The starting design was a 92-residue helical minibinder against a transposase family protein from Thermus.

Target sequence: MGKRGFPRREPSPKEVLTHCLRLAQEVAPPTPTGRRGRPWRYSHALYLALLLFRAFYKLTYRKTEAVVQDLMEDPFPSHQSLARYALKHLDPKLLEALLERLSRELEAHLGRVKSYV

Starting binder sequence: HLSRREREEIERVKGFSLDIARAYKIMLEEGDGNLDNFDFSRLAELFEDKLEEIEEAGLTSEAARRLRRNARRLIRAFRELAEAQRALAAAQ

Structure prediction before any mutation:
Amino acid sequence: MGKRGFPRREPSPKEVLTHCLRLAQEVAPPTPTGRRGRPWRYSHALYLALLLFRAFYKLTYRKTEAVVQDLMEDPFPSHQSLARYALKHLDPKLLEALLERLSRELEAHLGRVKSYV
Amino acid sequence: HLSRREREEIERVKGFSLDIARAYKIMLEEGDGNLDNFDFSRLAELFEDKLEEIEEAGLTSEAARRLRRNARRLIRAFRELAEAQRALAAAQ
Repeated sequence: MGKRGFPRREPSPKEVLTHCLRLAQEVAPPTPTGRRGRPWRYSHALYLALLLFRAFYKLTYRKTEAVVQDLMEDPFPSHQSLARYALKHLDPKLLEALLERLSRELEAHLGRVKSYV
Repeated sequence: HLSRREREEIERVKGFSLDIARAYKIMLEEGDGNLDNFDFSRLAELFEDKLEEIEEAGLTSEAARRLRRNARRLIRAFRELAEAQRALAAAQ
């Protein structure tokens, strides 16, 4: 009741990263992805989450690494590895699936709201 | 093999897609996982601005066409939710 329509504080960078990880895990392809030789050290989900984090704050790859190193306890990819993933391994169809998932969530919620009117 | 222009267009499609996904999901989580706490009119405005940027970029690929279709679908859902929320509030 008291939450609807009221301003919210800005989320902390750690909260943003947590949300990015959760979202990425919902759509990322399964691991391991070693069918092209050596196993990947980091999952698709981790790379995608960092790209979402970078997009949220409009950061360079270098600044993304600098900010995230103060937030993550576990190892994570360097800015060069992240950039290489975005260029060479990020499939536009993965991002299309993400957007379609978000649309389906909204449409399901719309159906629930309309049932109350 | 993709040309340089085609690679550059794909990179722009990826960038716009990430911008759209981050705006929606971050705002959803700020609502404490409860979509009823969202300001869907503000979301629709933000995403309409993003769609204008995408359309002004002049992208012609099929990936760009699907991006625009997905963005329009999200905007429509936000506007319908805003209208439904107003109707529910007025019925109190």

All structures and outcomes here were computed rather than measured, and real binding may differ.

The binder sat on the target mainly through helices 1 and 3. On helix 1, K14 and R22 hydrogen bonded to the target's backbone, L18, I20 and Y24 rested on target leucines, and K25, I26 and E29 faced a patch around target H19, L23 and F56. On helix 3, N70, L74, A77, F78 and L81 followed a target helix bearing L99, L102, L106 and L110. Alongside, binder R66, R73 and E80 formed salt bridges with target E96, E107 and K114, respectively.

## Round 1: E29L

Due to E29L, the predicted interaction was reinforced. The glutamate, late in helix 1, had lain against target H19 and hydrogen bonded to it. Leucine gave up that bond but stayed on the histidine and also reached target P11, suggesting that nonpolar contact was worth more here. This variant became the template, the best design so far and the base for further mutations.

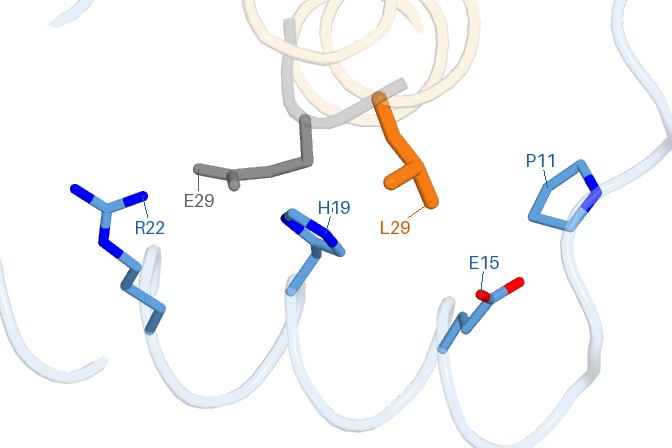
E29L near target P11, E15, H19 and R22, with the old side chain gray, the new one orange and target residues blue. These views use one predicted model apiece and draw its polar contacts as dashes; the discussion ignores those that don't recur across predictions.

## Round 2: E30H

The binder with E30H was predicted to be comparable to the template. Binder E30 had made a backbone hydrogen bond to target R8, whereas histidine leaned on E10 and P11 in the same target loop. The exchange appeared even, and the mutation was not kept.

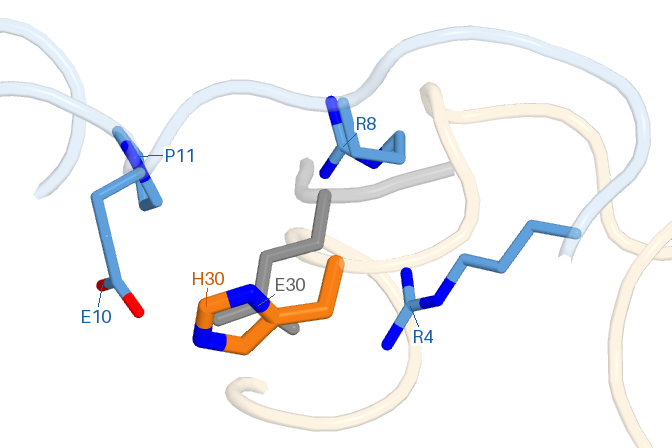
E30H with target R4, R8, E10 and P11.

## Round 3: N70F

Introducing N70F sharply lowered predicted binding. The asparagine in helix 3 had rested on target L99, while phenylalanine only grazed target E100. Binder R73 and L74 also lost contact with target S103 and L102, respectively, so the ring may have fitted poorly and unsettled its neighbours. The template kept N70.

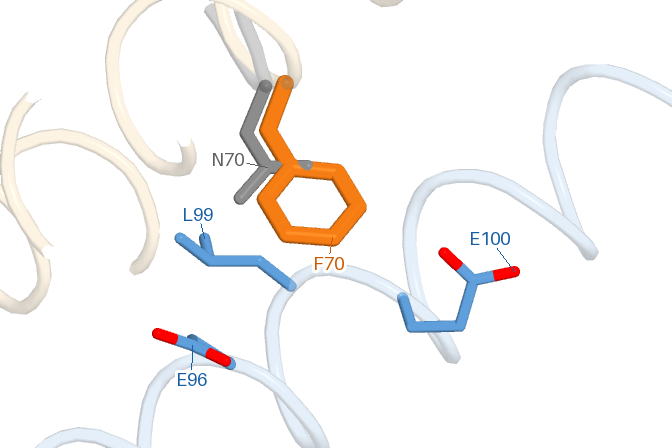
N70F beside target E96, L99 and E100.

## Round 4: D19F and A84R

The computed outcome of D19F with A84R for target engagement was a large loss. Binder D19 had made no consistent contact, and A84 had just brushed target L110, V113, K114 and V117. The variant could not be placed reliably on the target. A long, positive arginine near target K114 might have been unwelcome, but the two mutations were not separated, and both were dropped.

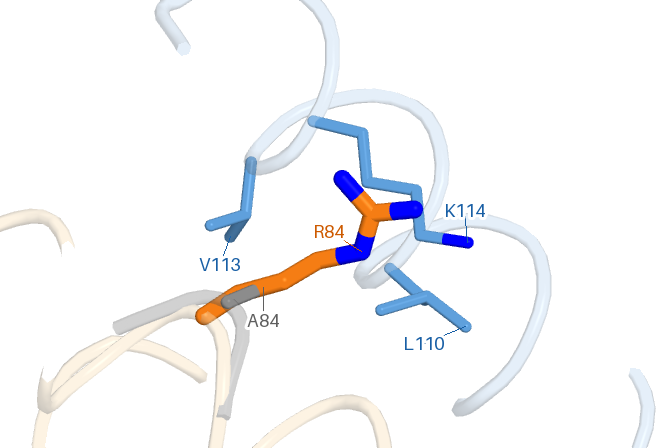
A84R, with the variant laid onto the template's pose, near target L110, V113 and K114.

## Round 5: L18E and N70V

For predicted binding, L18E with N70V was severely detrimental. Binder L18 had nestled among target L51, L52 and L95, and binder N70 against target L99, but no dependable pose emerged for the variant. Burying a charge among leucines is usually costly, although the valine may also have contributed. Neither was kept.

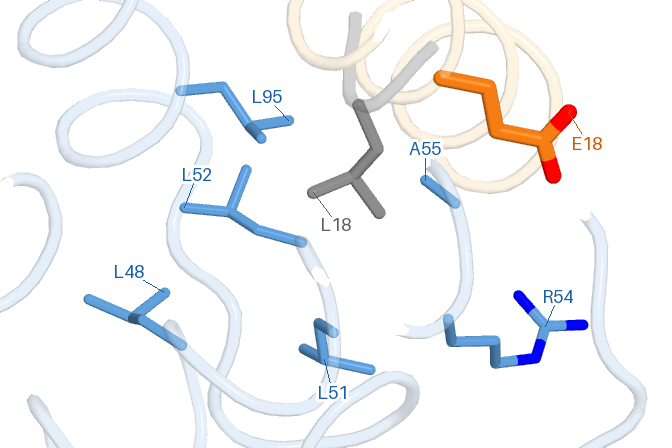
L18E among target L48, L51, L52, R54, A55 and L95.

## Round 6: D19Y and N70R

The modelled effect of D19Y with N70R was reduced engagement relative to the template. Binder position 19, previously without a steady partner, now skimmed target K58. Binder R70 held on to target L99, reached E96 and formed a salt bridge with E100, which binder R73 also joined. These added contacts did not explain the decline, and the template stood.

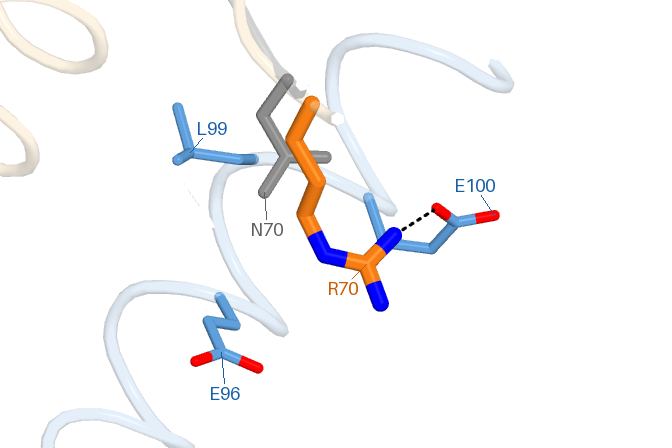
N70R beside target E96, L99 and E100.

## Round 7: D32G and N70R

Due to D32G and N70R together, the predicted interaction was undermined. In the binder's loop, D32 had formed a salt bridge with target R8, while glycine only brushed target F6. Binder R70 again retained target L99 and paired with E100. Its presence in two weaker variants cast suspicion on the arginine, though neither isolated it. The pair was set aside.

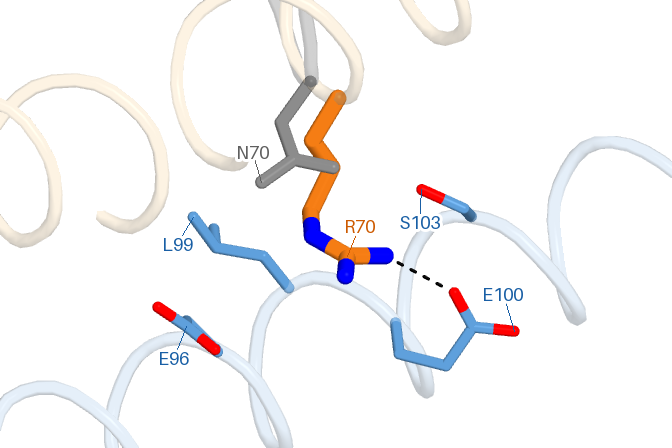
N70R with target E96, L99, E100 and S103.

## Round 8: L35R and L81H

The binder with L35R and L81H was predicted to be far weaker than the template. Both leucines had touched target H109, and binder L81 had also covered target L106 and L110. The variant had no trustworthy placement. More polar side chains plausibly spoiled this largely nonpolar patch, but the share of each was unknown, and both leucines stayed.

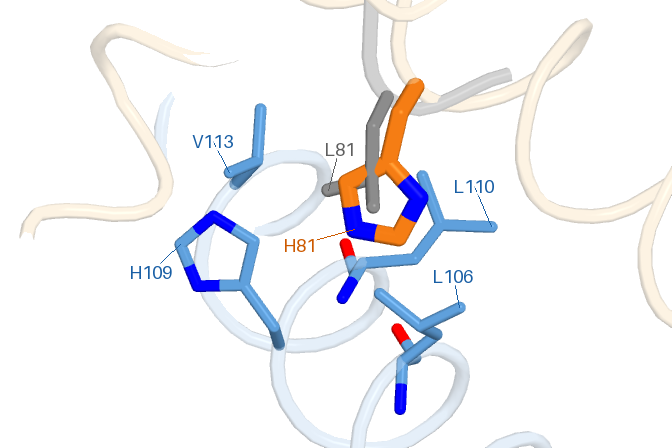
L81H among target L106, H109, L110 and V113.

## Round 9: A87F

Introducing A87F lowered modelled binding. Near the end of helix 3, alanine and phenylalanine both lay against target V117, so the contacts offered no explanation. The larger side chain found no additional partner and was not adopted.

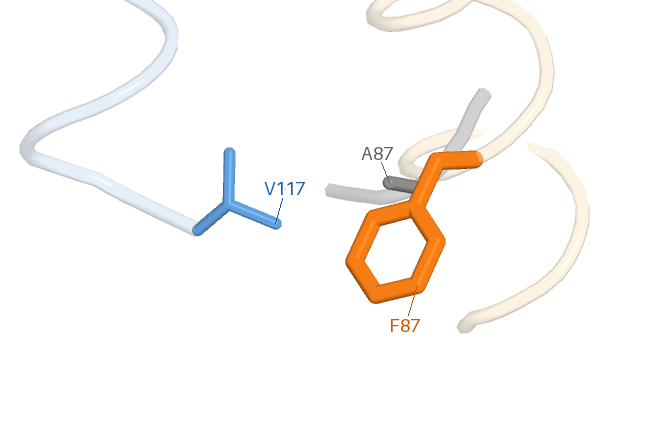
A87F next to target V117.

## Round 10: I26M and N70L

The predicted outcome of I26M with N70L was a loss of engagement. Methionine met target F56 as isoleucine had, and binder L70 added target E96 to the existing L99 contact. Binder L29 and R73 gained partners too, but binder L18 came away from target L51, and binder L74 from target L102. Those leucine contacts may have outweighed the gains. Both mutations were discarded.

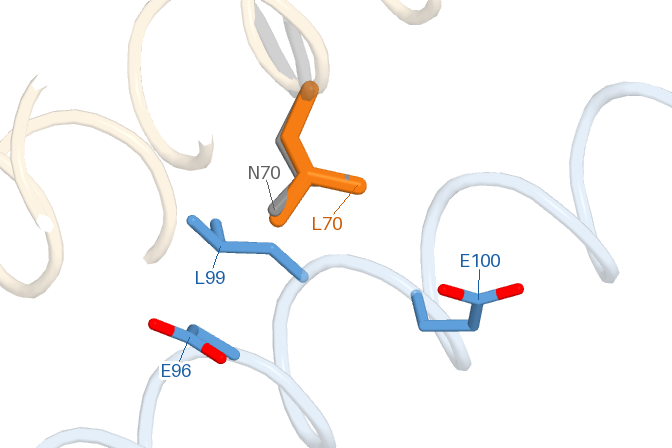
N70L beside target E96, L99 and E100.

## Round 11: K14Q and D36Q

For computed binding, K14Q with D36Q was strongly detrimental. Binder K14 had hydrogen bonded to the backbone of target A86 and L90 while lying along L90, P92 and L95, and binder D36 had bonded to target H109. The variant's position on the target was uncertain. Glutamine may have lacked lysine's reach and charge, though the loop mutation could also have mattered. Neither went forward.

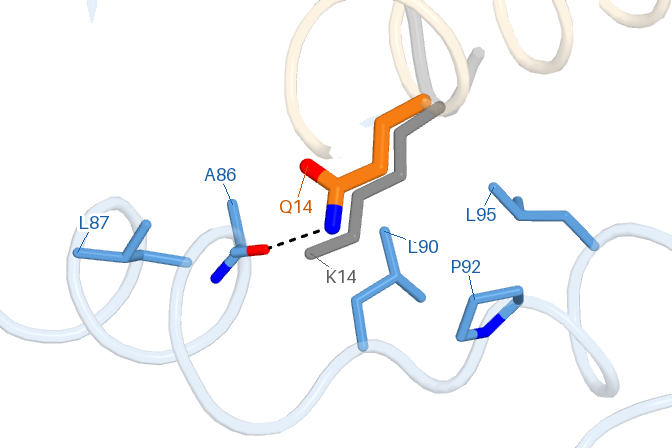
K14Q near target A86, L87, L90, P92 and L95.

## Round 12: N70D

The predicted effect of N70D was greatly reduced engagement. Asparagine had sat on target L99, whereas the aspartate variant yielded no reliable pose. The two residues are nearly the same size, which pointed to the cost of a negative charge beside that leucine and target E96 and E100. Taken with the other substitutions, this suggested a site sensitive to both shape and charge. Binder N70 remained.

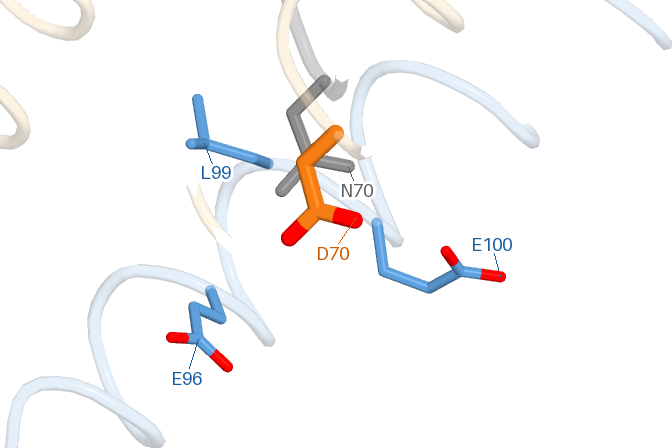
N70D beside target E96, L99 and E100.

## Round 13: L74F

With L74F, the modelled interaction was essentially undisturbed. Phenylalanine preserved leucine's contacts with target L102 and S103 and added L99. Among other shifts, binder R73 gained a hydrogen bond to target S103. The site seemed to accept a larger hydrophobic residue without rewarding it, and the template kept L74.

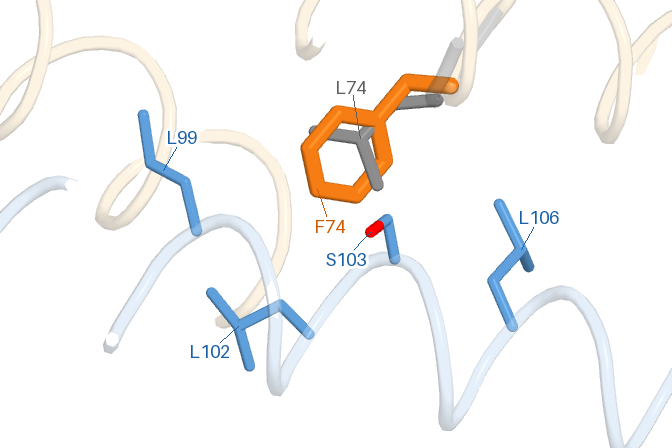
L74F among target L99, L102, S103 and L106.

## Round 14: A63E

The binder with A63E was comparable to the template in predicted binding. Alanine had scarcely reached target E96. Glutamate settled against target P92, and binder E11 picked up target L87. These peripheral contacts apparently added little, and the mutation was left out.

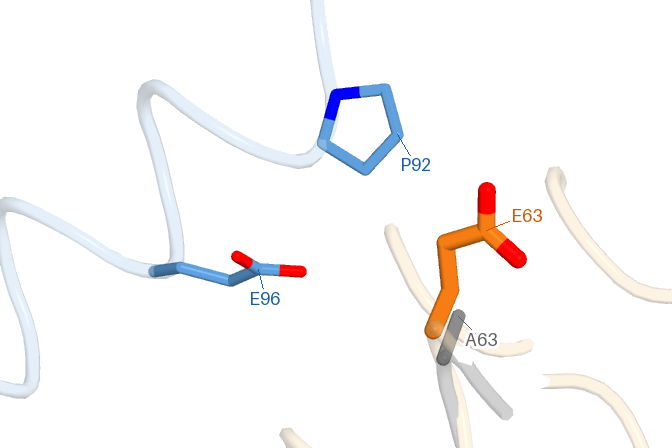
A63E near target P92 and E96.

## Round 15: F78I

Introducing F78I left predicted binding intact. Isoleucine touched target L106 as phenylalanine had, suggesting that the ring was dispensable. Elsewhere, binder L29 and F40 gained target V16 and H109, respectively, while binder R42 approached the similarly charged target R8. The template was unchanged.

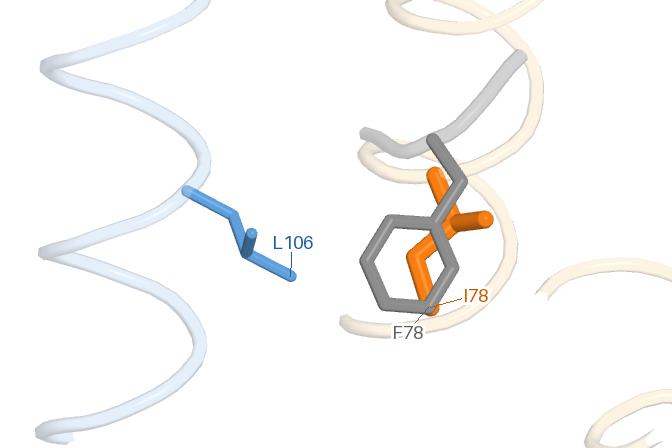
F78I next to target L106.

## Round 16: R22F

The computed outcome of R22F for engagement was no appreciable change. Binder R22 had lain on target A55 and F56 and hydrogen bonded to the A55 backbone. Phenylalanine retained only the F56 contact, where contact between the rings perhaps offset the lost bond. The arginine stayed.

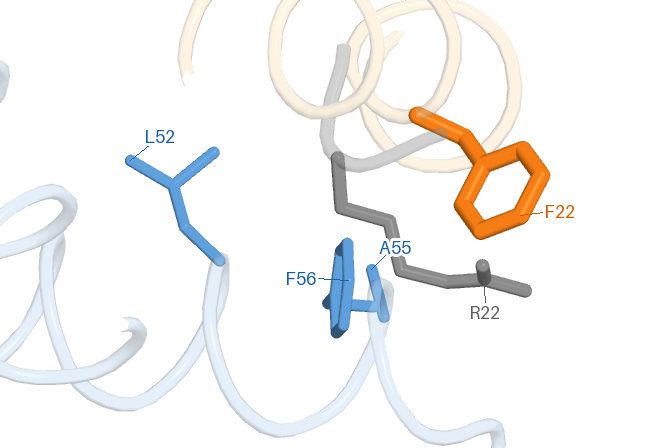
Binder R22F with target L52, A55 and F56.

## Round 17: K25L and F38V

For predicted binding, K25L with F38V was highly beneficial. Binder K25 had sat near another positive charge, target R22, whereas leucine tucked against target H19, C20, L23 and F56. Binder loop position 38 had no steady target contact before or after. Binder R22 gained a hydrogen bond to the target F56 backbone, and binder M27 and L28 reached target L106 and L23, respectively, although binder D36 lost its bond to target H109.

Trading repulsion for hydrophobic packing was a likely explanation, but F38V could have helped indirectly. Both mutations entered the template.

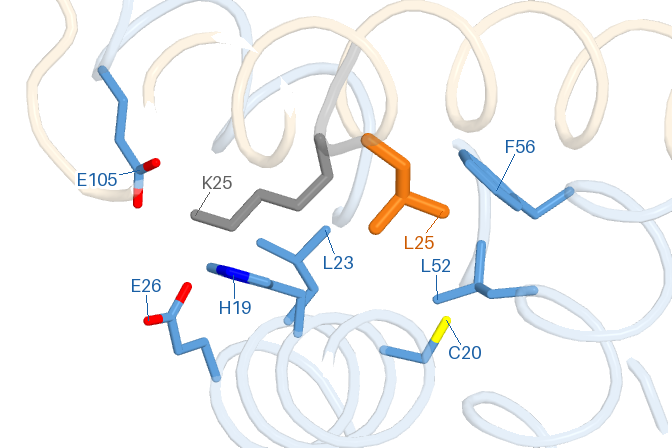
K25L amid target H19, C20, L23, L52 and F56.

## Round 18: D32G and F78A

The predicted effect of D32G with F78A was improved engagement relative to the new template. There, binder D32 lay near the likewise negative target E15. Glycine removed that charge and lightly touched target R9, while alanine at binder position 78 kept only slight contact with target L106. Binder E30 gained a hydrogen bond with target R9, backbone to backbone, and binder L35 and D36 gained hydrogen bonds to target H109. The recent contacts of binder M27 and L28 were lost, as was that of binder L25 with target C20.

Less repulsion and less bulk may have let the loop settle. Neither mutation was tested alone, and D32G had been part of a weaker variant in round 7, with a different partner and template. Both were carried forward.

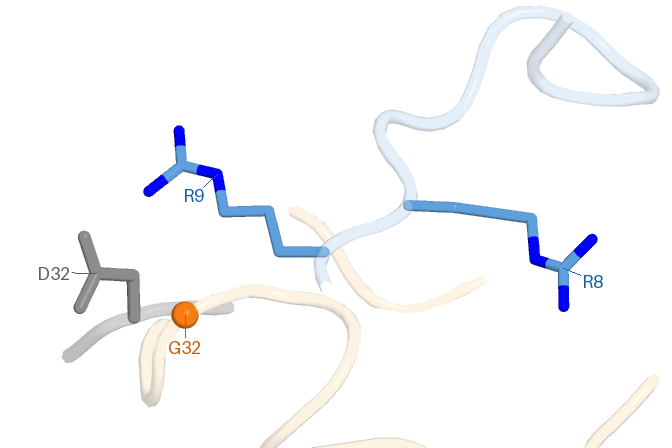
D32G near target R8 and R9.

## Round 19: E80A

With E80A, the predicted interaction was undisturbed. Alanine stayed against target L110 but lost glutamate's salt bridge to target K114, and binder R66 no longer lay near the like charge of target K93. The bridge seemed dispensable, but with no clear gain the template kept E80.

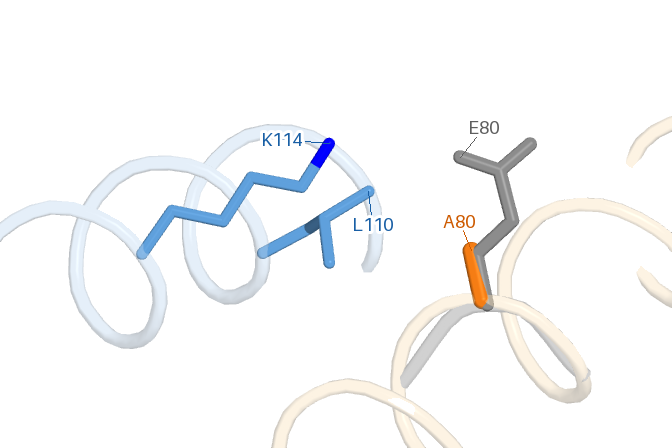
E80A beside target L110 and K114.

## The final design

The best design was the round 18 variant, carrying K25L, E29L, D32G, F38V and F78A. Its predicted binding was far better than that of the start, and its interface was modelled with confidence.

Final binder sequence: HLSRREREEIERVKGFSLDIARAYLIMLLEGGGNLDNVDFSRLAELFEDKLEEIEEAGLTSEAARRLRRNARRLIRAARELAEAQRALAAAQ

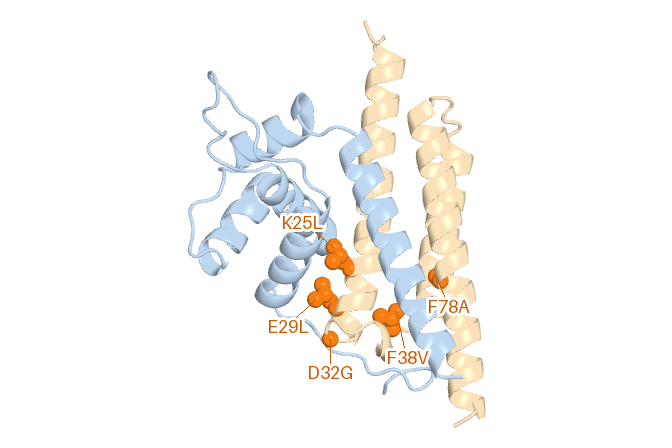
The whole final complex, with the target pale blue, the binder pale orange and side chains that differ from the start as orange spheres.

## What the target wanted

The predictions favored two binder helices covering the target's nonpolar surface. On helix 1, leucines were preferred to charged residues at positions 25 and 29, facing the patch around target H19 and F56, though only E29L was tested alone. The better designs also kept binder L18 near target L95, a large hydrophobic residue at 74, and L35 and L81 around target H109.

The favored polar residues on the binder were K14, reaching the target's backbone, D36, bonding to target H109, and the small, neutral N70 against target L99. Every variant that replaced N70 fared worse, while the evidence for binder positions 14, 18, 35, 36 and 81 came only from paired mutations. Small residues at binder positions 32 and 78 were favored together, and positions 22, 30, 63 and 80 tolerated the substitutions tried.

The predictions argued against charges in the leucine patches, like charges facing across the interface, and extra bulk at binder positions 70, 87 and possibly 84. Added contacts, even salt bridges, did not by themselves mean better predicted binding.